# Design review: a nanobody against an ABM domain-containing protein

The target is an ABM domain-containing protein from Alphaproteobacteria.

Target sequence: MANNKPKLFLFAVIQVKPEYFSAAKAALDEIIQPTLQEPGCHVFSAFVSKDRSDTLHLFECFENEDALNAHYAQDYTTSVFKKYETWLSAPVEVTKMYASSQVSWEQFHA

Starting nanobody, numbered sequentially along the chain: QVQLVESGGGLVQPGGSLRLSCAASGFTFSRGKMTWVRQAPGKGPEWIADIEGEKPKIRDDSTKGRFTISRDNAKNTLYLQMTSLKPEDTALYYCTALYSVDGGGTRMFLYRGPGTQVTVSS

Backbone model:
Amino acid sequence: MANNKPKLFLFAVIQVKPEYFSAAKAALDEIIQPTLQEPGCHVFSAFVSKDRSDTLHLFECFENEDALNAHYAQDYTTSVFKKYETWLSAPVEVTKMYASSQVSWEQFHA
Amino acid sequence: QVQLVESGGGLVQPGGSLRLSCAASGFTFSRGKMTWVRQAPGKGPEWIADIEGEKPKIRDDSTKGRFTISRDNAKNTLYLQMTSLKPEDTALYYCTALYSVDGGGTRMFLYRGPGTQVTVSS
Repeated sequence: MANNKPKLFLFAVIQVKPEYFSAAKAALDEIIQPTLQEPGCHVFSAFVSKDRSDTLHLFECFENEDALNAHYAQDYTTSVFKKYETWLSAPVEVTKMYASSQVSWEQFHA
Repeated sequence: QVQLVESGGGLVQPGGSLRLSCAASGFTFSRGKMTWVRQAPGKGPEWIADIEGEKPKIRDDSTKGRFTISRDNAKNTLYLQMTSLKPEDTALYYCTALYSVDGGGTRMFLYRGPGTQVTVSS
């Protein structure tokens, strides 16, 4: 059985107004577990920037574009975006990627 | 200020048809990836169809080719044409907009409307 379709990886950069950083981090942290329970979610990891006090980062992996659509449809996802409407200092920046090889992707299966 | 307002829901008999509309304002509509999502009682949200640019995509398993998504950029309106409706199609239907400020999808906002109820009863 051949499953050759590449998984969809995302890097997201979230820049918030400094007074809302703690609230933004808390709101993001609350959706990590339910997102990881989505059938099509393989990776959903949040990070704080080492050098910028107002910046959160996400590293994400979904089975495909349909799985990402399902994630964006979730109540908890739309709720975070609603809260962020007034907290963001810039739009969420998203980079979509595929692994450069099967070996790269397999590191995230373990 | 972004608004998404759905309409066209209601009570319909099995086998019937409905056309849902989602009126959008407050962003450049043509740059939005527009999605129809439904949520039945006691279930999680289920995306049904999206349209990015002029390219529609319909979730195969849930609609079995009975639903058609379209958009009218001149009217800033998204549509969902539903036919051969079944009781299991009963749900709150709402639209979302994944709007890209740069047109390339790298700088985005996600918006959700309040929804319109569709009830299919025997």

All structures and effects on binding here are predictions from computer-modelled interfaces, not measurements.

1. L110N sends computed binding far down from the starting design, which remains the incumbent. Leu110, in the binder's CDR3 loop, rests against Tyr72, Thr78 and Phe81 on the target's helices. Asparagine is similar in size but polar, and probably suits this largely nonpolar patch poorly. The variant cannot be placed reliably on the target, so its contacts are unknown.

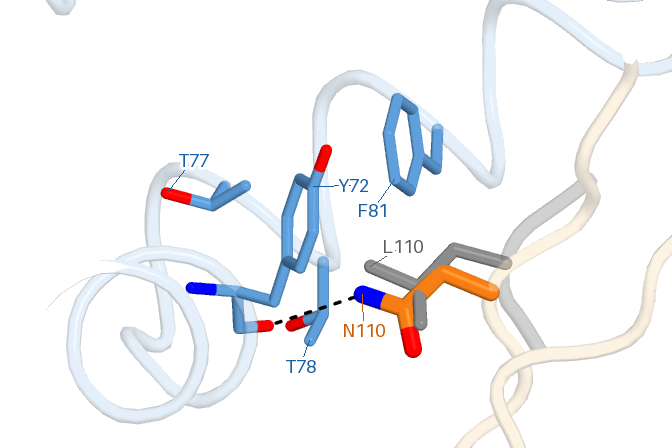
L110N beside target Tyr72, Thr77, Thr78 and Phe81, with the old side chain in gray, the new one in orange and target residues in blue. Here and below, any dashes link polar atoms that lie close in one sampled model; the text goes by what most predictions agree on, which may be fewer bonds.

2. With L110I, computed binding again drops steeply, and no dependable bound arrangement emerges. Isoleucine keeps leucine's size and hydrophobicity but branches closer to the backbone. Taken with the asparagine result, this suggests that the patch around target Tyr72 and Phe81 needs leucine's shape as well as its chemistry.

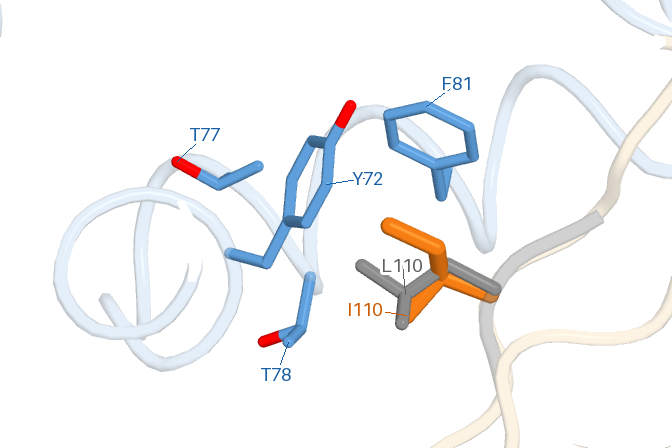
L110I beside target Tyr72, Thr77, Thr78 and Phe81.

3. K33N, V101I and Y111F together take computed binding far down. In the incumbent, CDR1 Lys33 hydrogen-bonds to target Asn69, while CDR3 Val101 and Tyr111 lie against target Pro91 and Glu85, respectively. Shortening the lysine could break its bond, but the modelled complex is too uncertain to show this, and no mutation can be singled out.

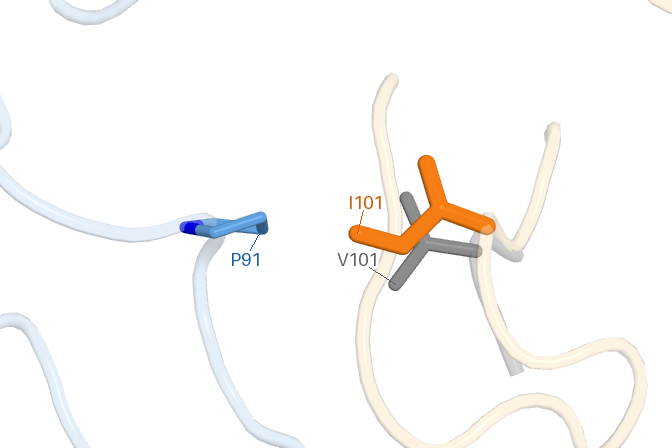
V101I next to target Pro91.

4. F109W raises computed binding, and the variant becomes the incumbent. In CDR3, Phe109 touches only target Pro91, whereas Trp109 also reaches target Tyr84, Glu85, Leu88 and Ala90. The larger ring system spans the stretch from the end of a helix to the following strand, and probably helps by burying more surface.

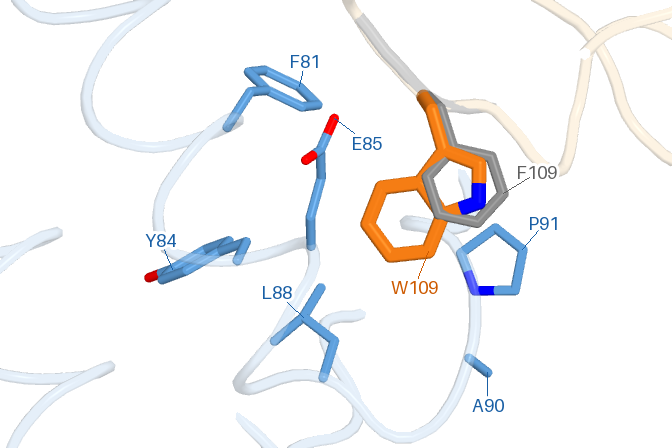
F109W among target Phe81, Tyr84, Glu85, Leu88, Ala90 and Pro91.

5. Combining K33G, L98Y and M108G lowers computed binding sharply. The incumbent's Lys33 forms a salt bridge with target Glu65 and a hydrogen bond with target Asn69. In CDR3, Leu98 meets target Tyr72 and Met108 meets target Val94. The glycines remove interacting side chains and the tyrosine may crowd its site, but without a reliable model of the complex these remain unseparated possibilities.

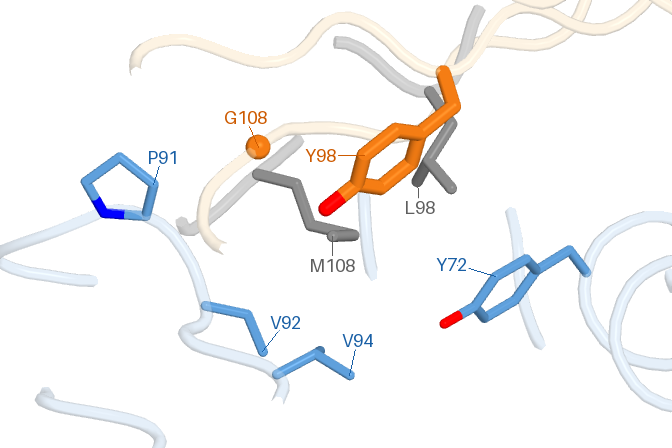
M108G and L98Y with target Tyr72, Pro91, Val92 and Val94.

6. T106S leaves computed binding essentially unchanged, so the incumbent stays. Both threonine and serine at this CDR3 position make a backbone-to-backbone hydrogen bond with Val94 in the target's strand. A main-chain contact presumably has little need of threonine's methyl group.

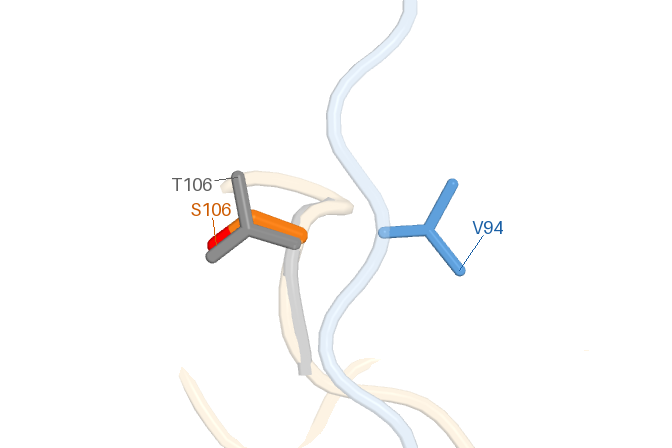
T106S next to target Val94.

7. After Y111A, computed binding goes down. Binder Tyr111 leans on target Glu85, while alanine keeps no lasting contact. Nearby, binder Trp109 loses touch with target Ala90, and new packing between binder Thr106 and target Val94 evidently does not compensate. The tyrosine ring may both cover the target and steady this part of CDR3.

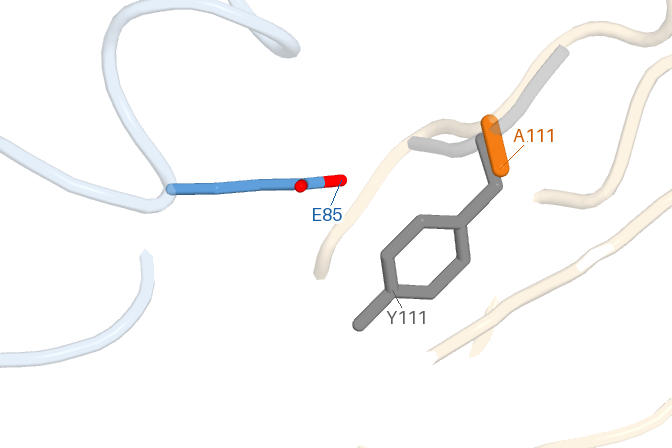
Y111A next to target Glu85.

8. V101I on its own brings computed binding down. Either side chain sits against target Pro91, but in the variant binder Tyr111 no longer contacts target Glu85. The extra carbon may nudge the loop in this design, though the contact at position 101 itself does not explain the loss.

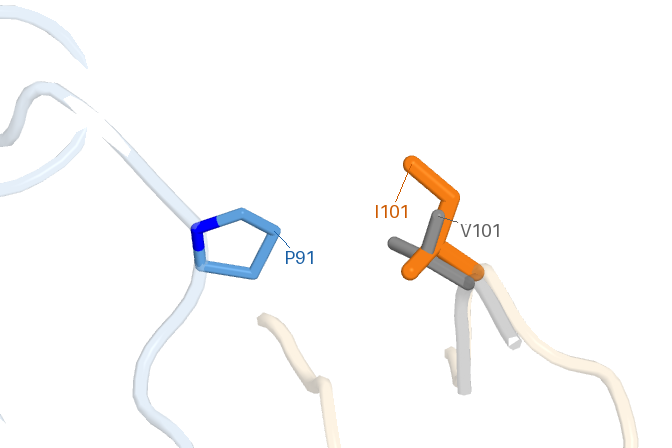
V101I beside target Pro91.

9. D50R, R107W and Y111F cause a large fall in computed binding, with no trustworthy placement on the target. In the incumbent, CDR2 Asp50 hydrogen-bonds to target Asn69, CDR3 Arg107 lies along target Glu93, and the binder's Tyr111 touches target Glu85. The charge reversal at 50 and the bulky neutral ring at 107 are more drastic than losing a hydroxyl at 111, but the trial isolates none of them.

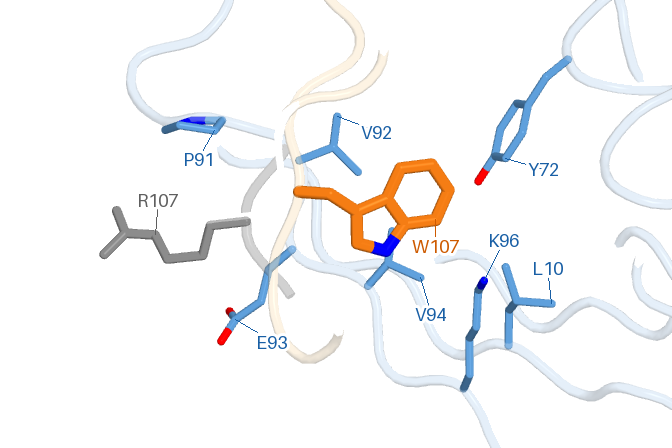
R107W, with the variant laid onto the earlier design's pose, near target Pro91, Val92, Glu93, Val94 and Lys96.

10. With I58F, G104T and T106S, computed binding goes up, and all three pass into the new incumbent. Binder positions 58 in CDR2 and 104 in CDR3 have no persistent target contact before or after, and binder Ser106 keeps the backbone bond to target Val94. The contacts therefore do not explain the gain. T106S alone is neutral, which points toward the other mutations or the combination, perhaps acting through loop shape.

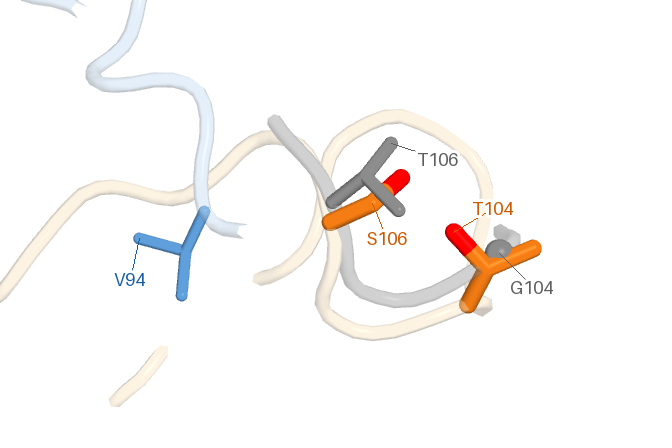
T106S and G104T near target Val94.

11. R107K holds computed binding about level and is not kept. In this incumbent, Arg107 only grazes target Pro91 and Val92. Lysine settles against target Glu93, and binder Leu110 picks up contact with target Thr78. Either long, positively charged side chain seems acceptable near the glutamate.

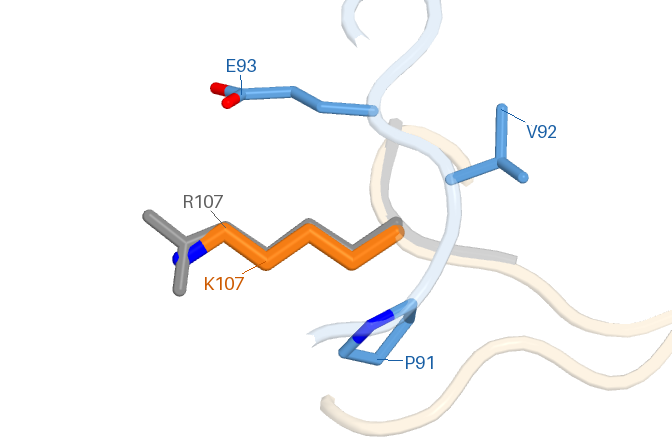
R107K with target Pro91, Val92 and Glu93.

12. M108F moves computed binding up and joins the incumbent. Like the methionine, binder Phe108 fits against target Tyr72, Phe81 and Val94 while its backbone hydrogen-bonds to that of target Val92. Since the partners are unchanged, the gain plausibly comes from fit: a rigid ring may fill this aromatic, hydrophobic site better than a flexible chain.

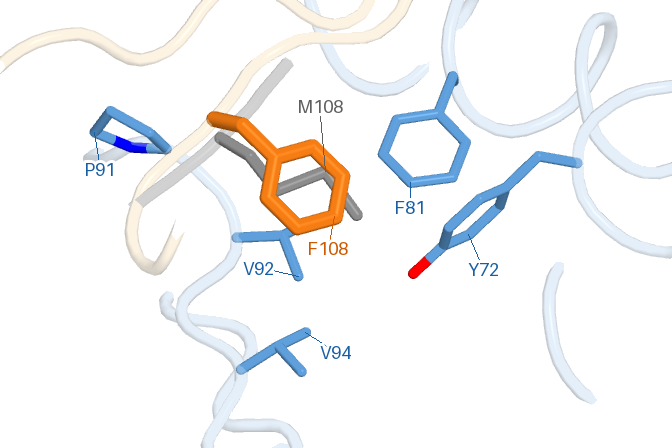
M108F among target Tyr72, Phe81, Pro91, Val92 and Val94.

13. W109K drives computed binding far down. The lysine forms a salt bridge with target Glu85 and still touches target Pro91, but gives up tryptophan's contacts with target Leu88 and Ala90. Binder Tyr111 also comes away from target Glu85. A charge pair appears to be a poor exchange for broad packing here.

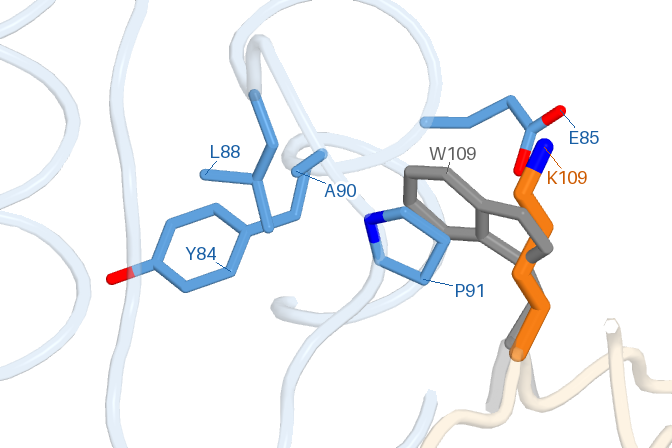
W109K with target Tyr84, Glu85, Leu88, Ala90 and Pro91.

14. Under F108E, computed binding falls a long way. The backbone bond to target Val92 survives, but the side-chain contacts with target Tyr72, Phe81 and Val94 disappear. Binder Trp109 and Tyr111 also lose target Ala90 and Glu85, respectively. A carboxylate is costly to bury among nonpolar groups, and it probably unsettles the adjoining loop too.

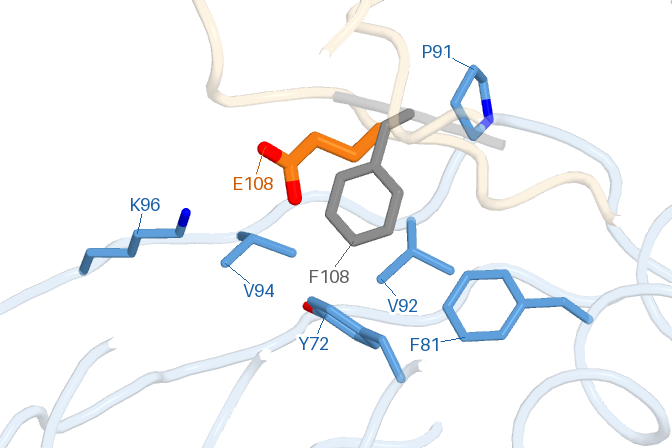
F108E with target Tyr72, Phe81, Val92 and Val94.

15. G32A, K57R and V101I make no appreciable difference to computed binding, and none is carried forward. Binder position 32 in CDR1 has no stable target contact either way. Arg57 in CDR2 preserves lysine's salt bridge to target Asp66, and binder Ile101 stays on target Pro91. The cost of V101I seen in trial 8 may be offset by its companions or absent in this background.

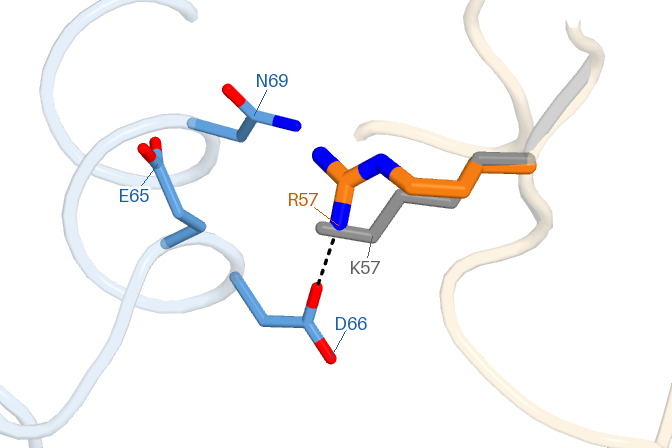
K57R beside target Glu65, Asp66 and Asn69.

16. W109F, a return to the starting residue, lowers computed binding. Phenylalanine retains target Pro91 but no longer reaches target Glu85, Leu88 or Ala90. This mirrors trial 4 and supports the inference that tryptophan's breadth matters beyond aromatic character alone.

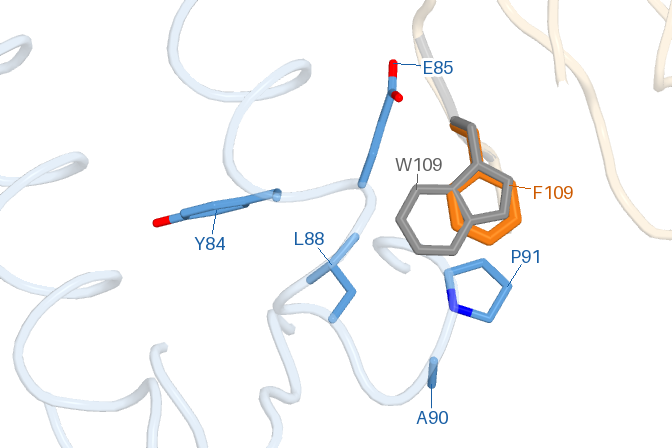
W109F with target Tyr84, Glu85, Leu88, Ala90 and Pro91.

17. F108L, L110V and Y111R together push computed binding far down and leave the binding geometry unresolved. The incumbent's Phe108 and Leu110 share target Tyr72 and Phe81, and its Tyr111 rests on target Glu85. Smaller side chains may underfill the aromatic patch, and valine branches like the isoleucine of trial 2. Arginine could in principle pair with the glutamate, but the individual effects cannot be separated.

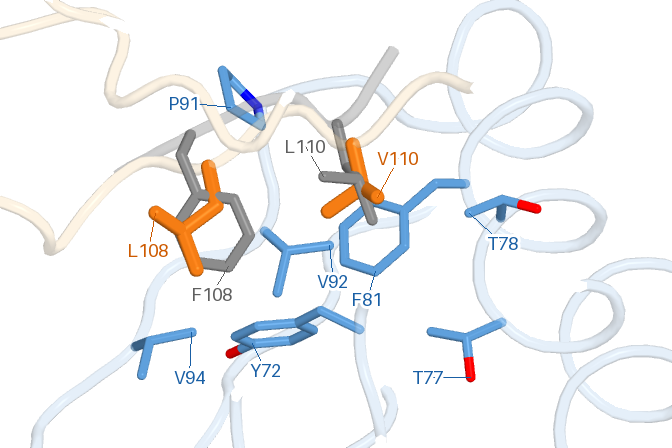
F108L and L110V with target Tyr72, Thr78, Phe81, Val92 and Val94.

The best design overall is the incumbent from trial 12, carrying I58F, G104T, T106S, M108F and F109W. Its computed binding is far above that of the start, and its interface is predicted with confidence.

Final sequence: QVQLVESGGGLVQPGGSLRLSCAASGFTFSRGKMTWVRQAPGKGPEWIADIEGEKPKFRDDSTKGRFTISRDNAKNTLYLQMTSLKPEDTALYYCTALYSVDGTGSRFWLYRGPGTQVTVSS

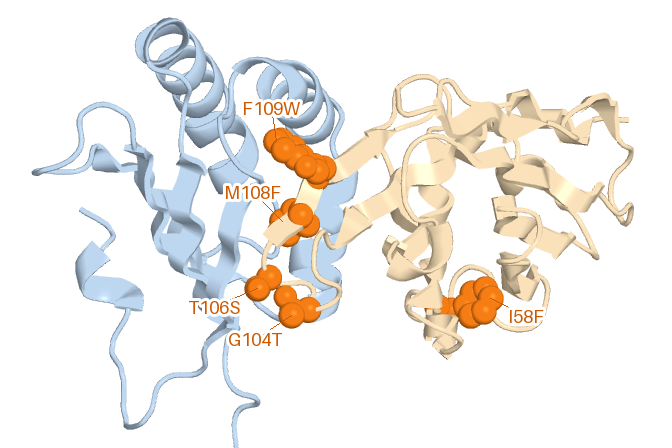
The whole final complex, with the target in pale blue, the binder in pale orange and the side chains that differ from the start as orange spheres.

Against this target, the predictions favor a run of large hydrophobic residues in CDR3. Binder Phe108 fills the site formed by target Tyr72, Phe81 and Val94, with binder Leu110 sharing those aromatic rings. Binder Trp109 covers target Glu85, Leu88, Ala90 and Pro91, and binder Tyr111 adds packing at the glutamate. Backbone bonds from binder positions 106 and 108 tie the loop to the target's strand. Serine or threonine serves at 106, arginine or lysine serves at 107, and valine is the safer choice at 101. Binder Phe58 and Thr104 are worth keeping with Ser106, although their separate contributions are unknown.

The modelled interface also uses the binder's framework: Trp47 lies on target Asp66, Asn69 and Ala70, and the binder's Arg112 pairs with target Asp75. Neither is varied here. Binder Lys33 and Asp50 hydrogen-bond to target Asn69, binder Lys57 pairs with target Asp66, and binder Leu98 touches target Tyr72, but these change only in combinations, so their preferences are less certain.

The predictions disfavor a charge in place of the binder's rings at 108 or 109, even when a salt bridge forms. They also weigh against a polar or beta-branched residue at 110, a smaller ring at 109, and trimming 111 to alanine.